The target is a histidine-containing phosphotransfer protein from Myrtoideae. Its binding site is a mostly helical surface, with a hydrophobic patch bordered by charged residues and a short loop.

Target sequence: MAHRRLQNYIDTLKNEGIMDGEYEESRRVQSGSNLPNFMMDLINSFLRDGDNSMRELADLLSSRNVDFAKVTRAAHLIKGGGNSLGGCRVVAAARALINASLVEDKQSCETSYEQVVNEYYHFRDKLRTLYQMERAVINNESRRRG

Starting minibinder, 71 residues: MKTTEEMIEEIVEKKLSLFSEDFRDKIIDLLMEFAEESGGNVTVSILERALKIVLWEKYGIDLEEVEEAQQ

In silico complex, binder last:
């Protein structure tokens, strides 16, 4: 039941274009190991880093003299974490921000940052639901073994 | 037949060729720890995914960008 609910939700997110198959590839690490909290820990790490990066990017882009190297690094952090969790829309937005920062175009960075914020917080809401479903899977597995 | 350590060494050498030997050794140690915690039944595809996640989580490294730079 818990596994089926989780998979149905994943399929829904994939059908809506919010998520790709990278989430399921990352889950294979957990299902093949003694690391039952792997996906929950990955989600928590991404949400912590993502929340921090949204604030850091806002601060960086508010400066008259933008530190584009720091913008690029923050965007790569979002892209890498988003990719590992299947956040394909977040990844696309982060890639656009990386490209804008590499050519040092502040206005393009601001426009791309707005899209990163929008996609990140939308995906964060989905990841919070996924976190609870992953927790339910682990709890049901422990009860069944026990 | 390759051992888990041999698989890890090959993956790290291939994926992180532009990094220092000392850094590659740190990553090998982390993946060996992962493999031990996993019960020793890891495939190449699982190790490659673990590498990607470890690099992102512990070092903020985007492996896709590293691979592009090596080409």
């Amino acid at each position: 039941m818990a596994h089926r609910r989780l998979q149905n939700y994943i399929d829904t997110l994939k059908n809506e274009g919010i998520m790709d198959g990278e989430y399921e590839e990352s889950r294979r690490v957990q299902s093949g190991s003694n690391l039952p909290n792997f996906m929950m820990d990955l989600i928590n790490s991404f949400l912590r880093d993502g929340d921090n990066s949204m604030r850091e990017l806002a601060d960086l882009l508010s400066s008259r003299n933008v530190d584009f190297a720091k913008v690029t690094r923050a965007a790569h952090l979002i892209k890498g974490g988003g990719n590992s969790l299947g956040g394909c829309r977040v990844v696309a937005a982060a890639r656009a921000l990386i490209n804008a920062s590499l050519v040092e175009d502040k206005q393009s960075c601001e426009t791309s940052y707005e899209q990163v914020v929008n996609e990140y917080y939308h995906f964060r809401d989905k990841l919070r639901t996924l976190y609870q479903m992953e927790r339910a899977v682990i709890n049901n597995e422990s009860r069944r073994r026990g | 037949m390759k051992t888990t350590e041999e698989m890890i060494e090959e993956i790290v050498e291939k994926k992180l060729s532009l990094f220092s030997e000392d850094f590659r050794d740190k990553i090998i140690d982390l993946l060996m720890e992962f493999a031990e915690e996993s019960g020793g039944n890891v495939t190449v595809s699982i190790l490659e995914r673990a590498l990607k996640i470890v690099l992102w989580e512990k070092y903020g490294i985007d492996l896709e960008e590293v691979e592009e730079a090596q080409q």

All structures and outcomes here are computed predictions, not laboratory measurements. Each design makes one substitution in the binder and is compared with the baseline, the best design so far.

What does A50->G do in the binder's third helix? It is predicted to be very harmful. The alanine only grazes target V29, yet with glycine no reliable complex emerges. That contact hardly explains the loss, so glycine's flexibility may be destabilizing the helix.

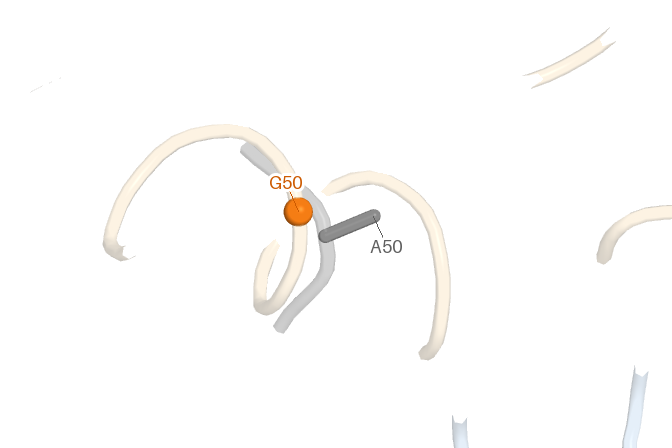
A50->G, with the old side chain gray and the new orange; target residues, blue in close-ups, are too distant to appear here. The close-ups each come from a single predicted structure, whose polar contacts are dashed; only those that persist from model to model count as bonds in the text.

How does D62->P fare in the loop after that helix? This too is predicted to be very harmful. The aspartate packs against and hydrogen-bonds to target H76 and forms a salt bridge with target K79. Proline cannot supply those polar bonds and restricts the backbone, either of which could explain why the binder's placement becomes uncertain.

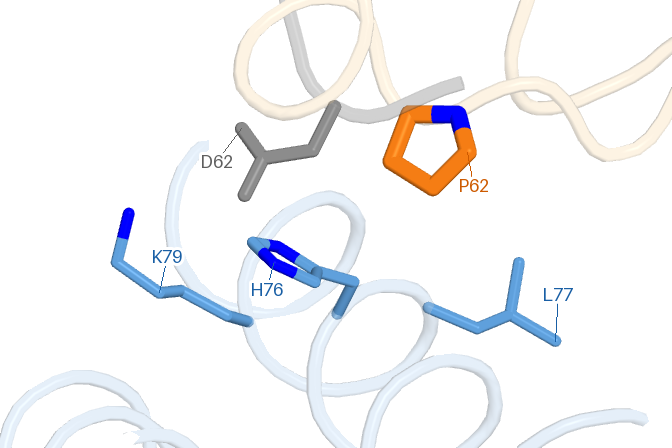
D62->P beside target H76, L77 and K79.

What follows from R49->W in the third helix? The predicted effect is severely harmful. Arginine pairs with target E22, hydrogen-bonds to target S26 and lies against target E25, S26 and V29. The tryptophan design has no dependable binding arrangement, perhaps because a rigid, bulky ring suits this largely polar patch poorly.

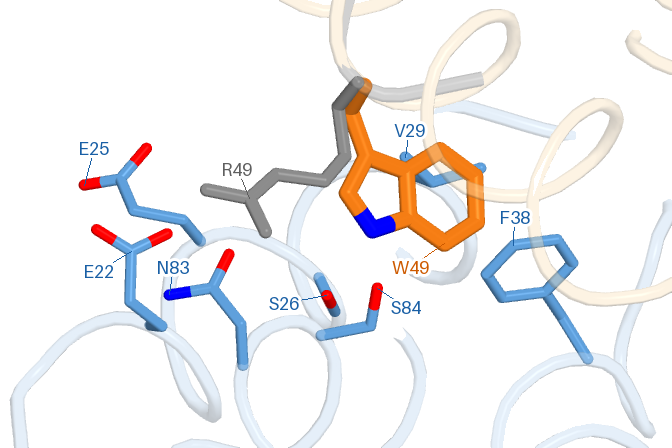
R49->W laid onto the baseline's pose, near target E22, E25, S26 and V29.

What about E37->A in the second helix? It is predicted to be helpful, and this design becomes the baseline. Glutamate rests against target L35, whereas alanine just brushes target N34 and L35. The gain may come from removing a charge beside a hydrophobic residue, or from alanine's preference for helices.

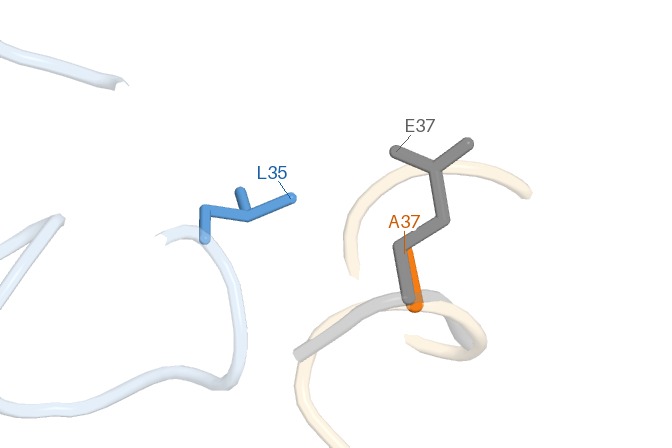
E37->A next to target L35.

How does W56->N affect the design? The substitution is predicted to be harmful. From the third helix, tryptophan nestles among target L42, S45, F46, L77, G80 and G81 and hydrogen-bonds to the L77 backbone. Asparagine bonds to the backbones of target L77 and G81 and touches G80, but gives up the broad hydrophobic packing, which is the likely cost. Binder R49 also loses contact with target E25.

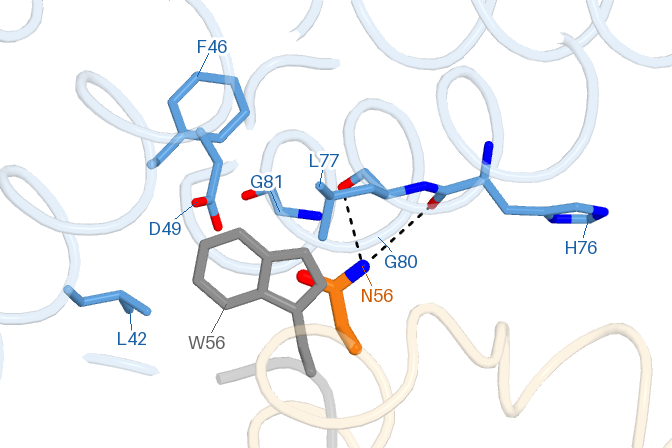
W56->N among target L42, F46, L77, G80 and G81.

What happens with R49->P? The prediction is that it is harmful. Proline still meets target E25 and V29 but loses arginine's bonds to target E22 and S26. Binder I53 gains contact with target S26, while binder K52 loses its hydrogen bond to target N83. Lost polar bonds and helix strain are plausible causes, though the contacts do not explain why proline costs less than tryptophan.

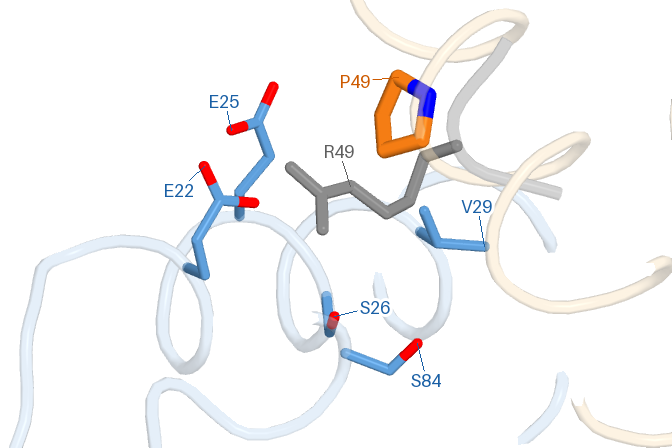
R49->P near target E22, E25, S26 and V29.

Where does W56->F lead? It is predicted to be highly harmful, leaving no convincing bound structure. Phenylalanine is aromatic, but it is smaller and lacks the ring NH that bonds to the backbone of target L77. Since asparagine keeps such a bond and suffers less, a hydrophobic ring alone seems insufficient here.

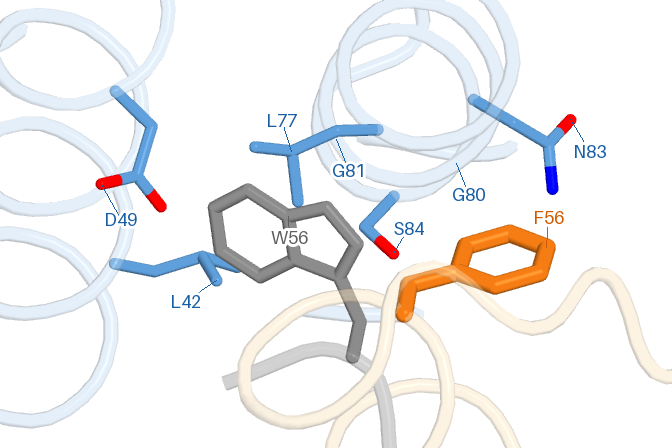
W56->F near target L42, L77, G80 and G81.

What is the effect of E64->A in the fourth helix? It is predicted to be harmful. In the baseline, this glutamate forms salt bridges with target K79 and R95, while alanine scarcely reaches K79. This basic part of the target appears to favor an acidic partner.

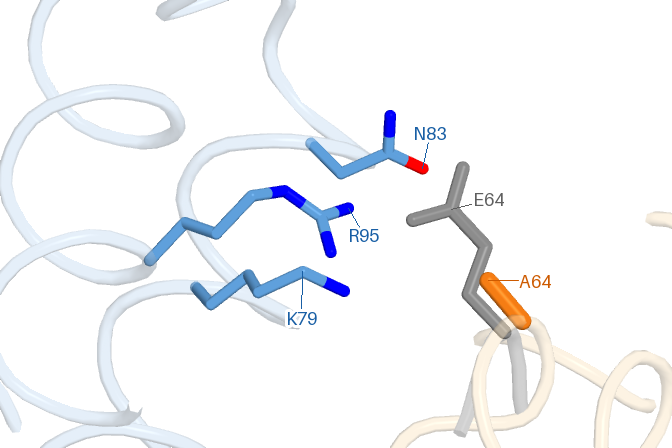
E64->A with target K79, N83 and R95.

How does R49->L turn out? A very harmful effect is predicted, and the binder cannot be placed with confidence. Leucine suits a helix but cannot replace arginine's bonds to target E22 and S26. Together with the tryptophan and proline designs, this suggests that the position needs a flexible side chain with a polar tip.

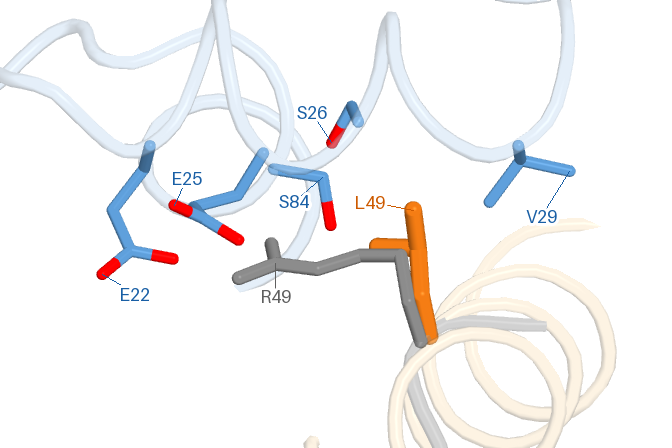
R49->L laid onto the baseline's pose, beside target E22, E25, S26 and V29.

What comes of W56->R? It is predicted to be harmful. Arginine forgoes the hydrophobic patch, pairing with target E22 and touching target G80 and N83, and the binder shifts. Binder R49 leaves target E25 for the like-charged target R28, binder S38 loses target S33, and binder K52 loses its bond to target N83, although binder I53 gains target S26. The new salt bridge apparently cannot make up for tryptophan's anchoring.

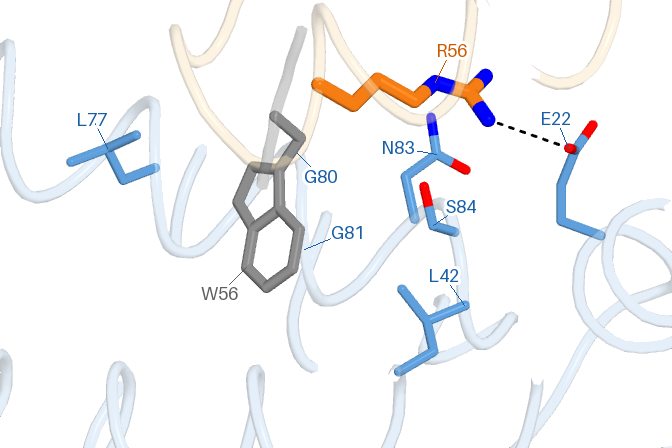
W56->R with target E22, L42, L77, G80 and N83.

What does E57->R bring to the third helix? This charge reversal is predicted to be harmful. The baseline's glutamate only skims target D41, L42 and S45, whereas arginine packs against S45 and hydrogen-bonds to it. These added contacts do not explain the decline.

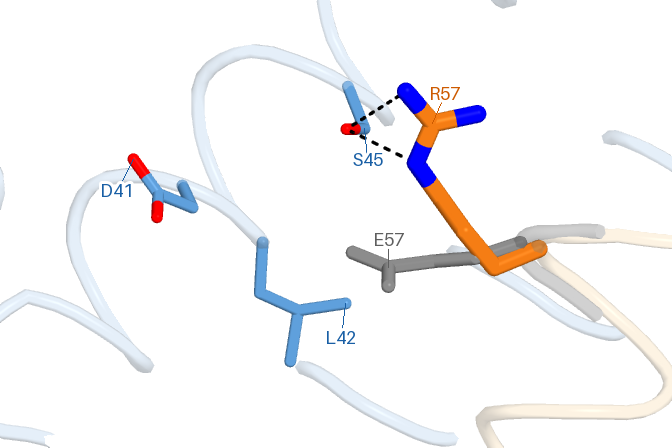
E57->R beside target D41, L42 and S45.

How does the design respond to K52->T, in the same helix? The change is predicted to be harmful. Lysine makes a salt bridge with target E22 and a hydrogen bond with target N83, while threonine merely grazes target S84. It is probably too short to reach those partners, and its branched side chain is less suited to a helix.

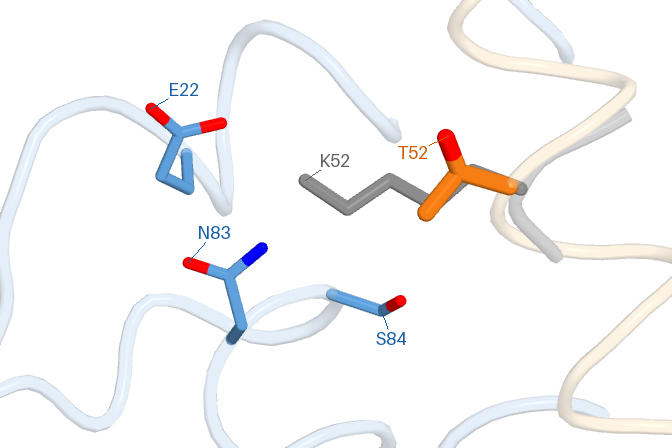
K52->T near target E22, N83 and S84.

What about R49->Q? It is predicted to be helpful and joins A37 in the baseline. Glutamine trades the salt bridge with target E22 for a hydrogen bond, keeps the bond to target S26 and still lies against target E25 and V29. Elsewhere, binder A37 gains a backbone-to-backbone hydrogen bond with target N34 and binder I53 meets target S26, while binder K52 loses its bond to target N83. Hydrogen bonding from a flexible side chain seems to matter more here than positive charge.

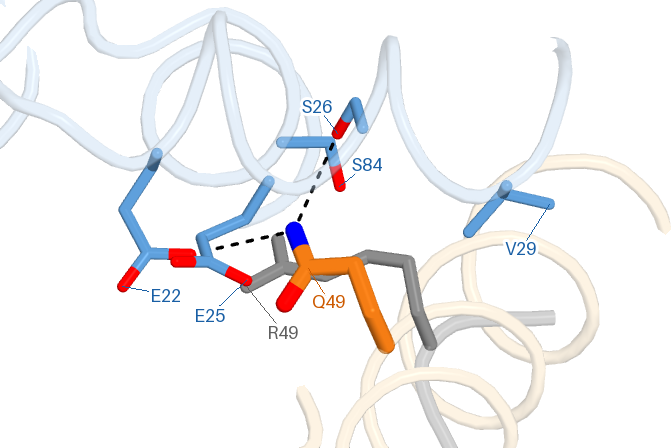
R49->Q with target E22, E25, S26 and V29.

What results from E57->M? It is predicted to be very helpful and is carried into the baseline. Glutamate, by now hydrogen-bonded to target S45, gives way to a methionine that packs against target D41 and L42. Binder E64 also gains a hydrogen bond to target N83. Methionine plausibly extends the hydrophobic contact beside binder W56. Relief of repulsion from target D41 is unlikely to be the whole reason, since arginine also removes the negative charge.

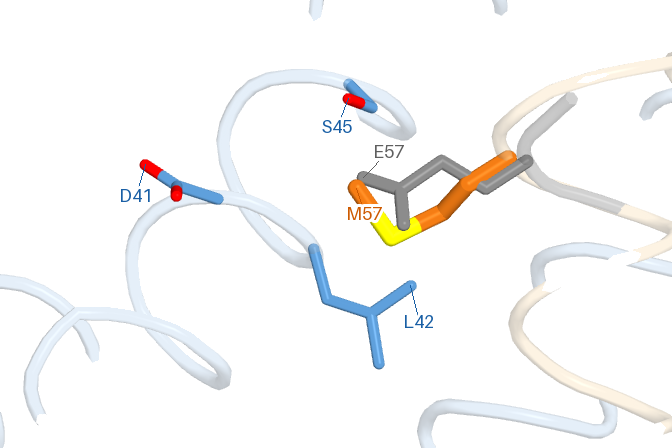
E57->M beside target D41, L42 and S45.

How does S38->A fare in the second helix? It is predicted to be harmless but no improvement, so the baseline keeps serine. Alanine retains the contact with target S33 and drops the hydrogen bond to the backbone of target G32, suggesting that this bond contributes little.

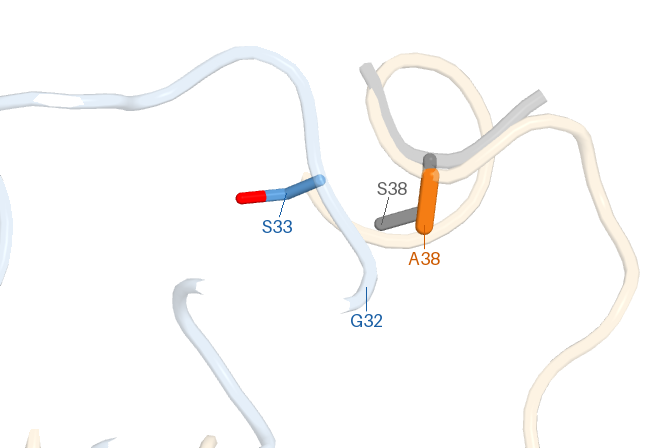
S38->A next to target G32 and S33.

What does E48->T do in the third helix? The predicted effect is neutral, and the baseline stands. Neither side chain makes lasting contact with the target, which probably explains the tolerance.

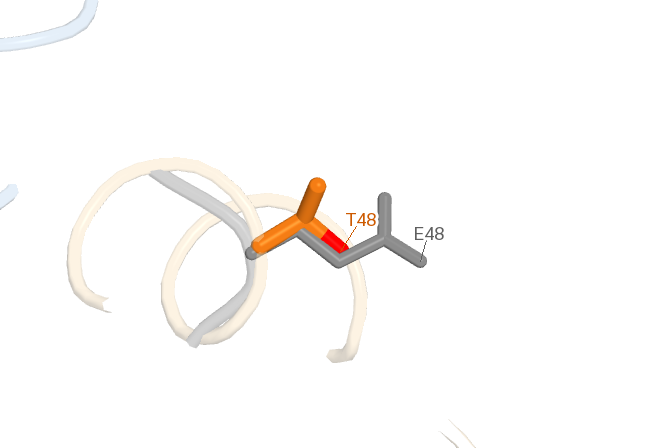
E48->T, with no target residue near enough to draw.

What happens with L18->I in a binder loop? It is predicted to be harmless, with no gain, and is not kept. Neither residue steadily engages the target, and exchanging similar hydrophobic side chains presumably leaves the fold intact.

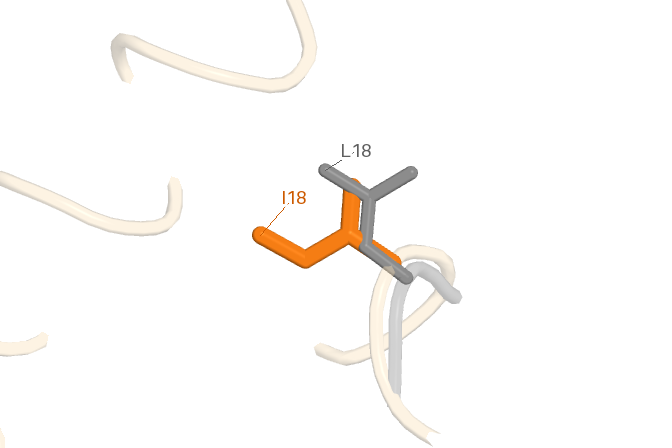
L18->I, with no target residue within drawing distance.

The best design overall carries E37->A/R49->Q/E57->M. Together these substitutions are predicted to be very helpful relative to the start, and the interface is modelled with confidence.

Its sequence: MKTTEEMIEEIVEKKLSLFSEDFRDKIIDLLMEFAEASGGNVTVSILEQALKIVLWMKYGIDLEEVEEAQQ

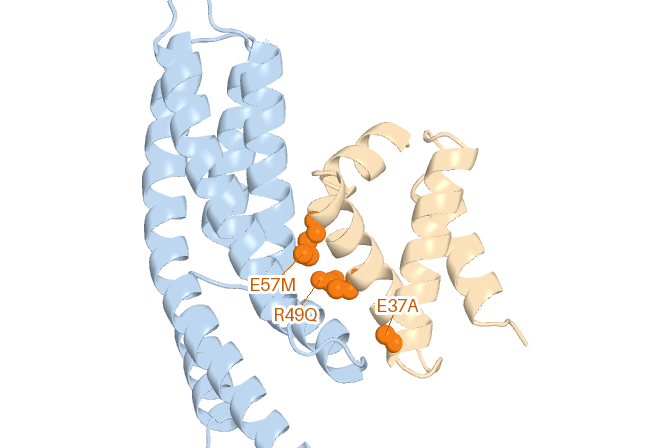
The whole final complex, with the target pale blue, the binder pale orange and the side chains of E37->A/R49->Q/E57->M as orange spheres.

The predictions favor a binder whose third helix covers the target's hydrophobic patch. Tryptophan at binder position 56 combines broad packing around target L42, F46 and L77 with a backbone hydrogen bond. Beside it, binder I53 covers target F38 and L42, and position 57 does better with methionine than with either charged residue tried.

Around this core, the predictions favor matched polar partners: glutamine at binder position 49 for target E22 and S26, lysine at 52 for target E22, and acids at 62 and 64 for the region of target H76, K79 and N83. Facing the target's loop, alanine is preferred to glutamate at binder position 37, while 38 accepts serine or alanine. Binder positions 18 and 48 tolerate the substitutions tried.

In the binder, the predictions argue against replacing W56, shortening K52, removing the acid at 64, placing glycine at 50 or proline at 49 or 62, and putting a bulky hydrophobic side chain at 49.